A binder for this site on bacterial RNA pyrophosphohydrolase faced a mixed chemical problem. Charged side chains lay close to exposed aliphatic and aromatic ones, many of them on loops. Covering nonpolar surface generally pays, but burying a charge without a partner is costly, and the binder, a nanobody, had to manage both within one footprint.

Target sequence: MSIDLKEKKYRKCVGIMILNQEKKILVGKRIDHPSGFWQMPQGGIDNNEEPEEAVWREMKEEIGTNKAKLIKVSEQWISYDIPQKTLNTLPWGKKYIGQTQKWFAFKFTGDNKDIDVGTKNPEFSEWKWAEMSTMVDNIVPFKRDVYSKILKEFKDIF

Starting nanobody: QVQLVESGGGLVQPGGSLRLSCAASGFTFIKATMNWYRQVPGQGLEWVTSILSDGDTYYADSVKGRFTVSRDNPKSTVSLQMNSLKPEDTGVYYCMAIPDIFMGFIHWGQGTQVTVSS

In silico complex, binder last:
Amino acid sequence: MSIDLKEKKYRKCVGIMILNQEKKILVGKRIDHPSGFWQMPQGGIDNNEEPEEAVWREMKEEIGTNKAKLIKVSEQWISYDIPQKTLNTLPWGKKYIGQTQKWFAFKFTGDNKDIDVGTKNPEFSEWKWAEMSTMVDNIVPFKRDVYSKILKEFKDIF
Amino acid sequence: QVQLVESGGGLVQPGGSLRLSCAASGFTFIKATMNWYRQVPGQGLEWVTSILSDGDTYYADSVKGRFTVSRDNPKSTVSLQMNSLKPEDTGVYYCMAIPDIFMGFIHWGQGTQVTVSS
Repeated sequence: MSIDLKEKKYRKCVGIMILNQEKKILVGKRIDHPSGFWQMPQGGIDNNEEPEEAVWREMKEEIGTNKAKLIKVSEQWISYDIPQKTLNTLPWGKKYIGQTQKWFAFKFTGDNKDIDVGTKNPEFSEWKWAEMSTMVDNIVPFKRDVYSKILKEFKDIF
Repeated sequence: QVQLVESGGGLVQPGGSLRLSCAASGFTFIKATMNWYRQVPGQGLEWVTSILSDGDTYYADSVKGRFTVSRDNPKSTVSLQMNSLKPEDTGVYYCMAIPDIFMGFIHWGQGTQVTVSS
């Protein structure tokens, strides 16, 4: 079976769901596309780093604060593939075919002024608190199934 | 706003050298996969080389050993050193960026003309 080969081709990442007091979810507007898809923060796990370490580093790197309290960690790794059209434009060998992500849900304990997406290596141009009901529609289409799984995994904290 | 601006093209004799540069802005450069493509007259768009965020490089067979791609992350630039140029290298060279390969959004520069002719 090709499960071990599949794991070597997926980049290991953490995902970050942060809820405010109104149970709205922190999302950022991606700077790499003019349509401005809204995404929860996420990032890769470094080679000598556990997911629990990575999630706090990525939170600080992406939204400039770590004022949050952990509520829940997903039981499963949730995966998605790189769009095939992108892979077809790159004739060299495929180092990764997608990402596999461990998701962490937090309650925000800071103030809105603590959130700063203008970090050293920014991924987002703006941020907002979004209604849970808008999350799947506002993410890039190829991630909609993954976002549905994430929201289902964390349904009990809403 | 993502912007890619190529420079360094020109007219050169066979066997000569040119160095192309691509200045990038509007995205986090150190995470991006950067690429050079070329449009050769009478042919489609041809992949020339890629340089990944970790510095790994890949080359089309037609340019291997003659072209060298490099990146300067602090300056957000990618460069293409082209040596031993041949008439068949004539074309418009485009910088192409994928700021996050896991999202797959592709951005193209305006291109710079390279002409190899006696």

All structures and binding outcomes here were predicted by computation, with no experimental measurement behind them. Residues are numbered sequentially along each chain, without an antibody numbering scheme. Mutations always refer to the binder.

In the starting model, CDR2 and framework W47 gathered around target W92, while CDR3 reached from target L90 and I82 across to R30, H33 and V140. Each trial was compared with the baseline, meaning the best design up to that point, initially the starting nanobody.

The first trial made two CDR3 mutations, I101L/M103E. I101 had packed against target L90, and M103 against target R30, V140 and K143. Checked in silico, the pair looked like an upgrade and became the baseline. L101 now lay against target I82, while E103 formed salt bridges with target R30 and K143 and a hydrogen bond to H33. Binder F102 also gained a backbone hydrogen bond to target Y80. A carboxylate between two positive groups was the likely benefit, although the mutations were not tested separately.

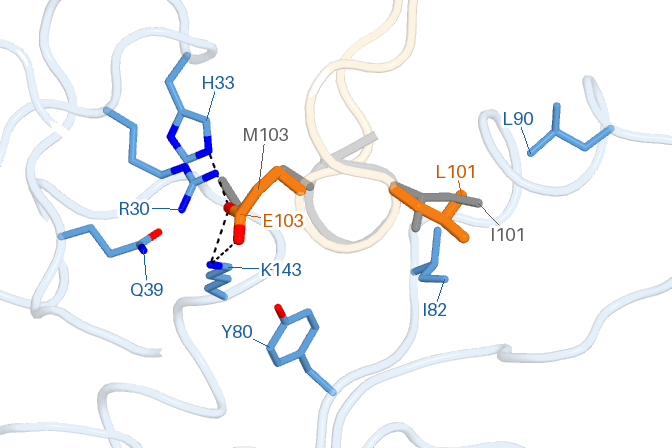
I101L/M103E near target R30, H33, I82, L90 and K143, with old side chains in gray, new ones in orange and target residues in blue. Each close-up shows one of several predicted models, with close polar atoms joined by dashes; a bond that most other predictions lack is treated as absent in the text.

Next came L52E/I106L. In CDR2, L52 had rested on target W92, and in CDR3, I106 had touched target T89. For this variant, predicted affinity held about steady, and the baseline was kept. E52 gave up the tryptophan for a salt bridge with target K94, and L106 shifted to target T86. Each position seemed to have traded one contact for another of similar worth.

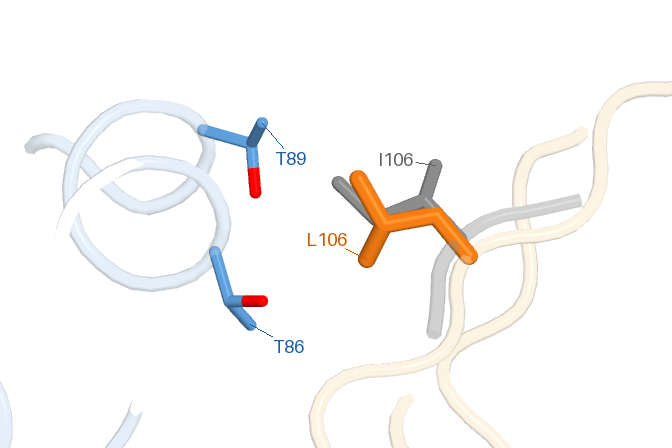
I106L with target T86 and T89.

P99F/E103D changed two CDR3 residues: the proline lying against target D32, and the glutamate bridging target R30 and K143. The pair was expected to lower affinity sharply and was dropped. The variant could not be placed reliably on the target, so no new contacts could be read. Replacing a rigid proline with a bulky aromatic residue might have disturbed the loop, but the shorter acid could also have contributed.

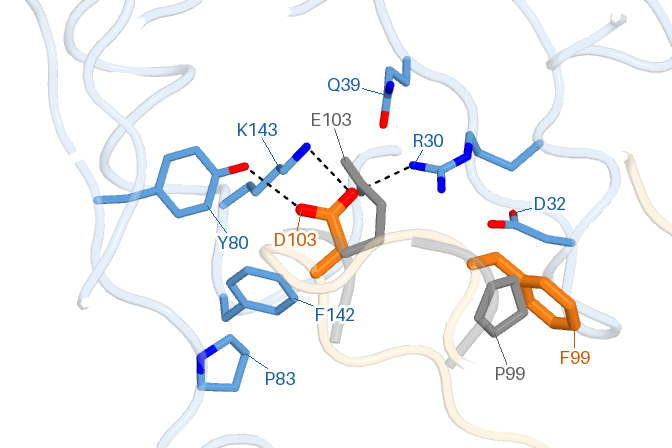
P99F/E103D near target R30, D32 and K143.

Y58H/E103D combined the same shortening of the acid at target R30 and K143 with a change to CDR2 Y58, which packed on target W92. The computed verdict was roughly neutral for binding, so the baseline stood. H58 still met the tryptophan. D103 kept both salt bridges, but lost the hydrogen bond to target H33 and sat near the like charge of target D32. Aspartate thus appeared tolerable in this setting, which cast suspicion on P99F in the preceding trial.

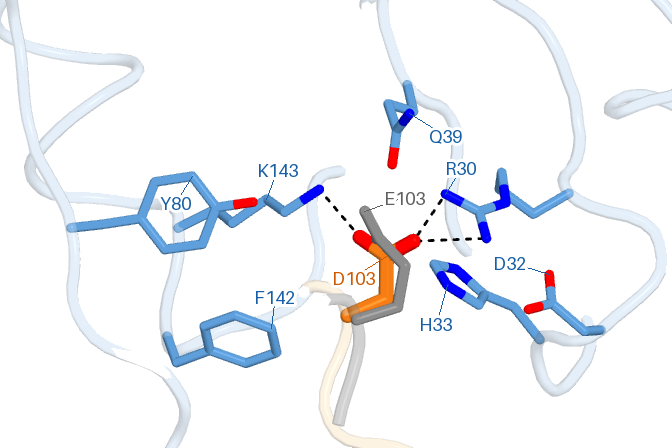
E103D with target R30, D32, H33 and K143.

T33I modified a CDR1 threonine that only grazed target W92. With this mutation, modelled affinity rose, and I33 was carried forward. The isoleucine packed against both target L90 and W92, and elsewhere binder E103 gained a hydrogen bond to target Q42. Exchanging a hydroxyl for a longer hydrocarbon branch probably filled spare room on this nonpolar patch.

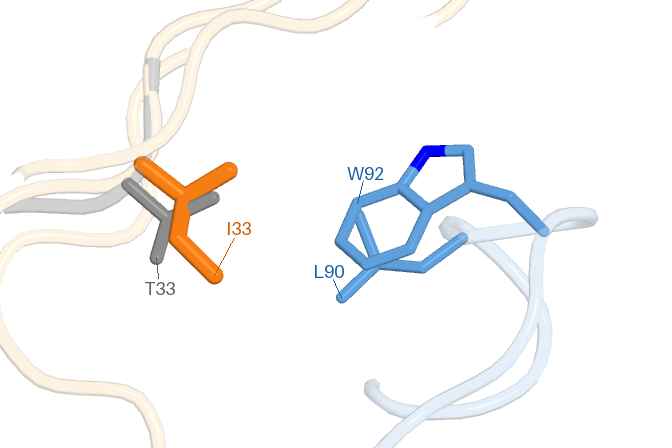
T33I with target L90 and W92.

L52W enlarged the CDR2 leucine that sat on target W92. In silico, it looked like a downgrade and was discarded. W52 packed against target K95 instead, and binder D54 and D56 formed salt bridges with that lysine. However, I33 lost target W92, and E103 lost target Q42. The large ring apparently disrupted the packing around W92 by more than the added salt bridges could repay.

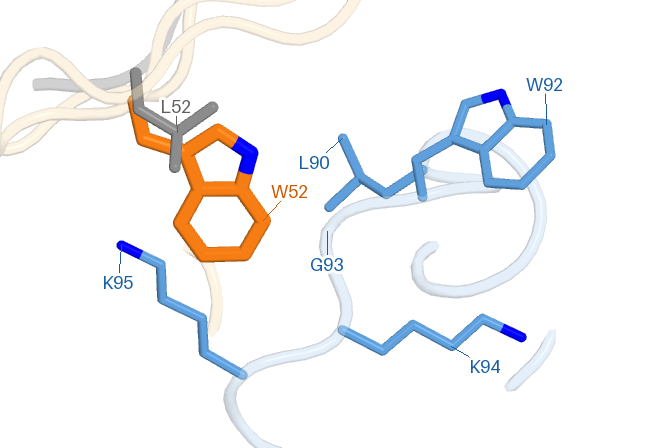
L52W near target L90, W92, K94 and K95.

G104A/F105Y altered neighbouring CDR3 residues. G104 had made a backbone hydrogen bond to target T86, and F105 had packed on target H33, P34 and V140. Predicted affinity improved for this variant, which became the baseline. A104 kept the hydrogen bond and added packing against target P83 and F142, while Y105 retained the old contacts and also reached F142. Both small additions plausibly tightened the fit, and alanine may have stiffened the loop, but the credit could not be divided.

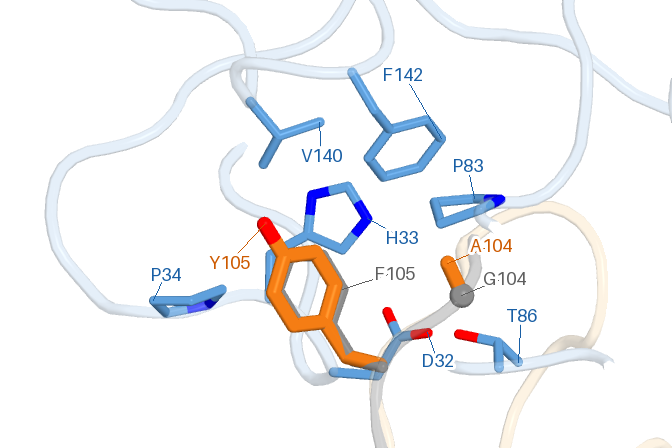
G104A/F105Y with target H33, P34, P83, T86, V140 and F142.

E103D was then tried alone. By now the glutamate had hydrogen bonds to target H33 and Q42 as well as its salt bridges to R30 and K143. The mutation was expected to weaken binding greatly, and E103 stayed. D103 preserved the salt bridges but lost both hydrogen bonds, and binder Y105 lost target F142. The contrast with Y58H/E103D suggested that context mattered: once the loop also engaged Q42 and F142, an acid shorter by one methylene apparently could not satisfy every partner.

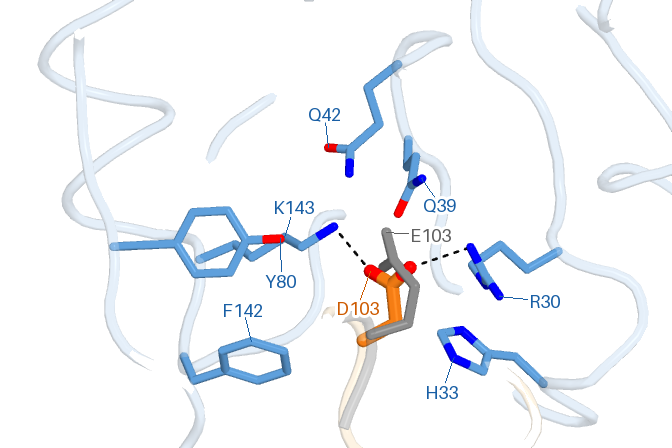
E103D with target R30, H33, Q42, F142 and K143.

T28S removed a methyl group from a CDR1 residue that packed on target N121 and hydrogen-bonded to the backbone of P122. The prediction was essentially neutral for binding, and the baseline was unchanged. S28 made no persistent contact with the target, so the threonine's interactions had probably contributed little.

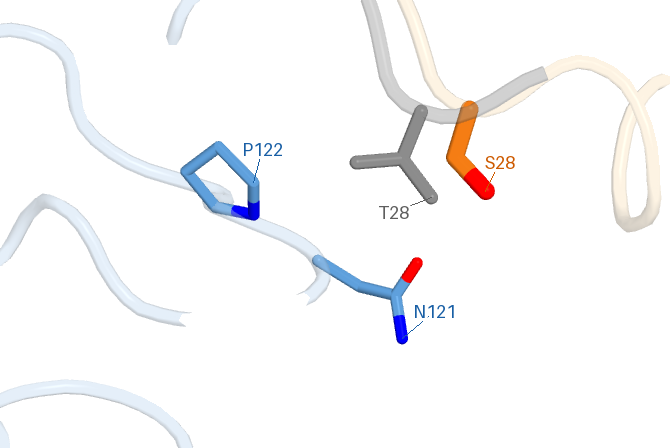
T28S with target N121 and P122.

I33F/S50V changed two residues beside target W92. I33 had packed on it and on L90, while S50, in CDR2, both touched it and hydrogen-bonded to it. Through these mutations, computed affinity fell steeply, and neither was kept. F33 lost L90 and scarcely reached W92, V50 kept the packing without the hydrogen bond, and binder Y105 lost target F142. Both residues had become more hydrophobic, yet a poorer shape, a missing hydroxyl or both seemed to matter more.

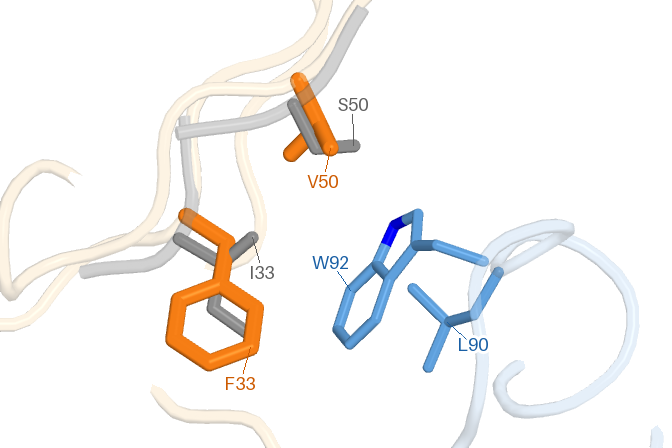
I33F/S50V with target L90 and W92.

A104M lengthened the CDR3 alanine that lay against target P83 and F142 and bonded through its backbone to T86. Checked computationally, it looked like a major downgrade and was rejected. M104 still touched P83 and F142, but the hydrogen bond disappeared, as did the contacts of binder I33 with target L90 and of E103 with target Q42. A space that accepted a methyl group was probably too small for methionine.

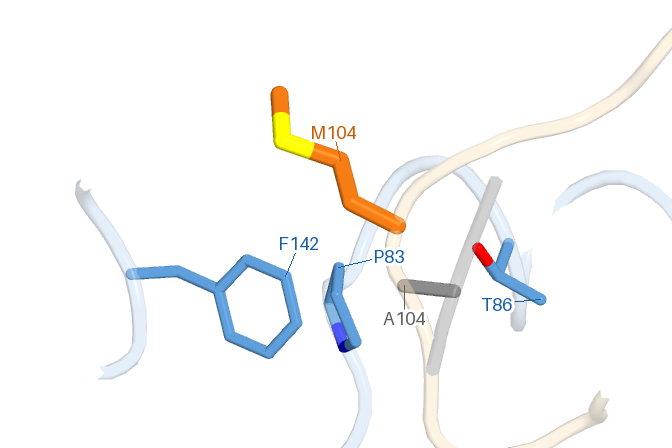
A104M with target P83, T86 and F142.

M96H/E103Y replaced a methionine at the base of CDR3, which only brushed target T89, and the glutamate linking target R30, H33, Q42 and K143. For this variant, predicted affinity declined sharply, so the baseline remained. H96 was just as marginal a contact. Y103 packed on target R30, H33 and V140 without any salt bridges or hydrogen bonds, and binder Y105 lost target V140 and F142. Losing the charge and crowding the neighbouring ring were the likeliest causes, though M96H could not be excluded.

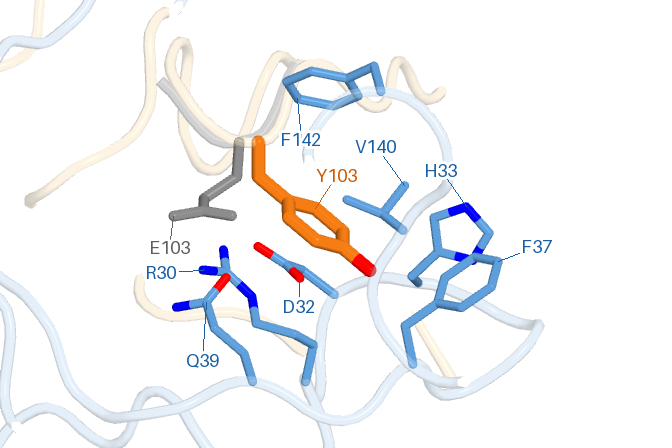
E103Y near target R30, H33, V140 and F142.

G26Q/L52V changed a CDR1 glycine that hardly met target I31 and the CDR2 leucine on target W92. The pair was expected to raise affinity and was adopted as the baseline. Q26 remained at the fringe, and V52 still packed on W92. The smaller valine might have fitted more comfortably, but the contacts did not explain the gain or assign it to either mutation.

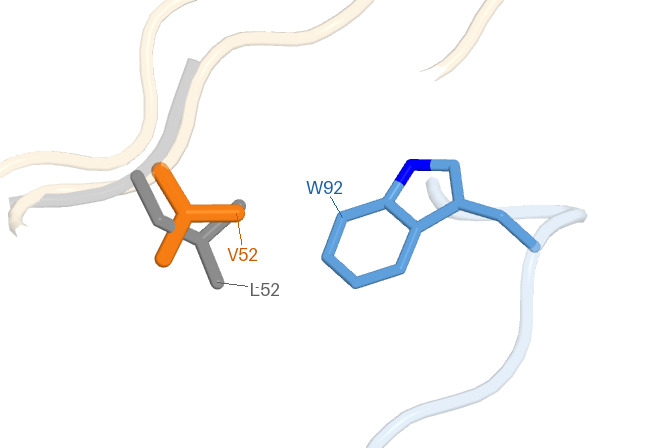
L52V with target W92.

P99N/Y105W returned to CDR3, where P99 lay against target D32 and Y105 against target H33, P34, V140 and F142. The modelled verdict was strongly destabilizing for binding, and the pair was set aside. N99 added a hydrogen bond to D32, but W105 lost V140 and F142. Binder E103 also lost target H33, and A104 lost its hydrogen bond to target T86. A looser backbone, an oversized ring or both probably unsettled the loop.

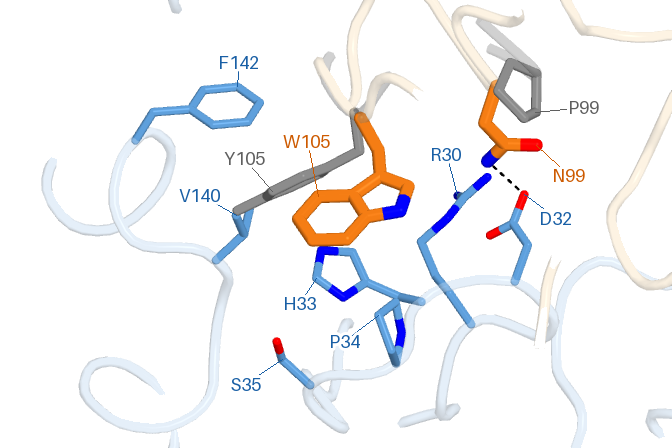
P99N/Y105W near target D32, H33, P34, V140 and F142.

L101H put a polar ring in place of the CDR3 leucine that packed on target I82. With this change, predicted affinity fell substantially, and leucine was retained. H101 still touched I82, but binder Y105 lost target F142. Histidine was likely a poor match for a surface that had accommodated isoleucine and leucine.

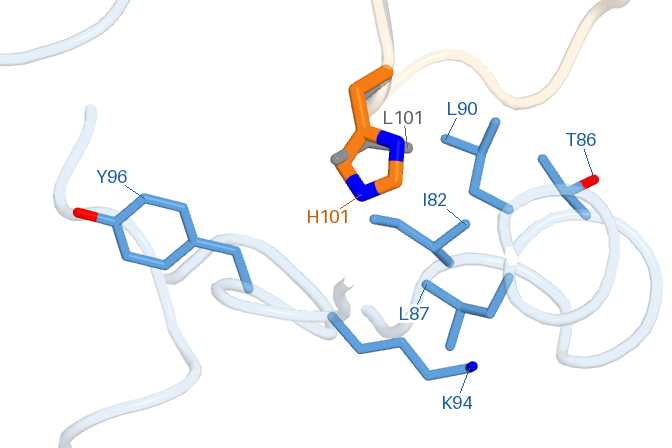
L101H near target I82, L87, L90 and Y96.

The best design overall carried G26Q/T33I/L52V/I101L/M103E/G104A/F105Y. It was predicted to bind far better than the start, with a confidently modelled interface.

Final nanobody: QVQLVESGGGLVQPGGSLRLSCAASQFTFIKAIMNWYRQVPGQGLEWVTSIVSDGDTYYADSVKGRFTVSRDNPKSTVSLQMNSLKPEDTGVYYCMAIPDLFEAYIHWGQGTQVTVSS

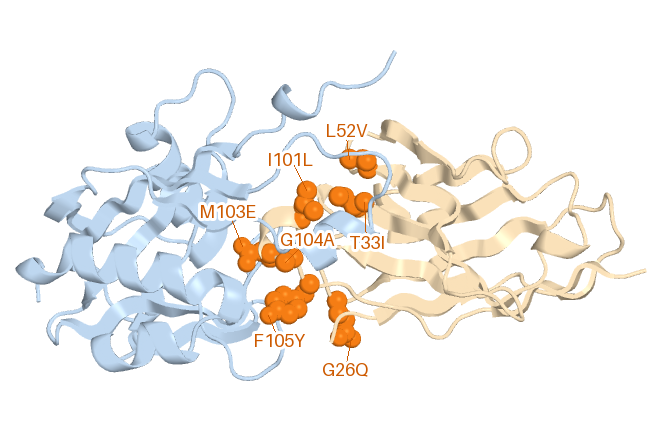
The final complex, with the target in pale blue, the binder in pale orange and side chains that differ from the start as orange spheres.

The predictions favored a closely fitted CDR3, with glutamate at binder position 103 pairing with target R30 and K143 and reaching H33 and Q42. Around it they favored an aliphatic residue at 101 against target I82, alanine at 104 beside target P83 and T86, and tyrosine at 105 against target V140 and F142. That tyrosine's contact with F142 vanished in several of the poorest variants. Binder F102 packed among target R11, I82 and Y96 but was never varied, and P99 was replaced only in pairs that fared badly.

At target L90 and W92, the preferred set was isoleucine at binder position 33, hydrogen-bonding serine at 50 and a modest side chain such as valine at 52, supported by W47 and Y58. The models argued against bulky residues at 52 and 104, histidine at 101, and a shorter or uncharged residue at 103 in the fitted loop. Aromatic bulk at 33 and tryptophan at 105 were also suspect, though each was tried only alongside another mutation.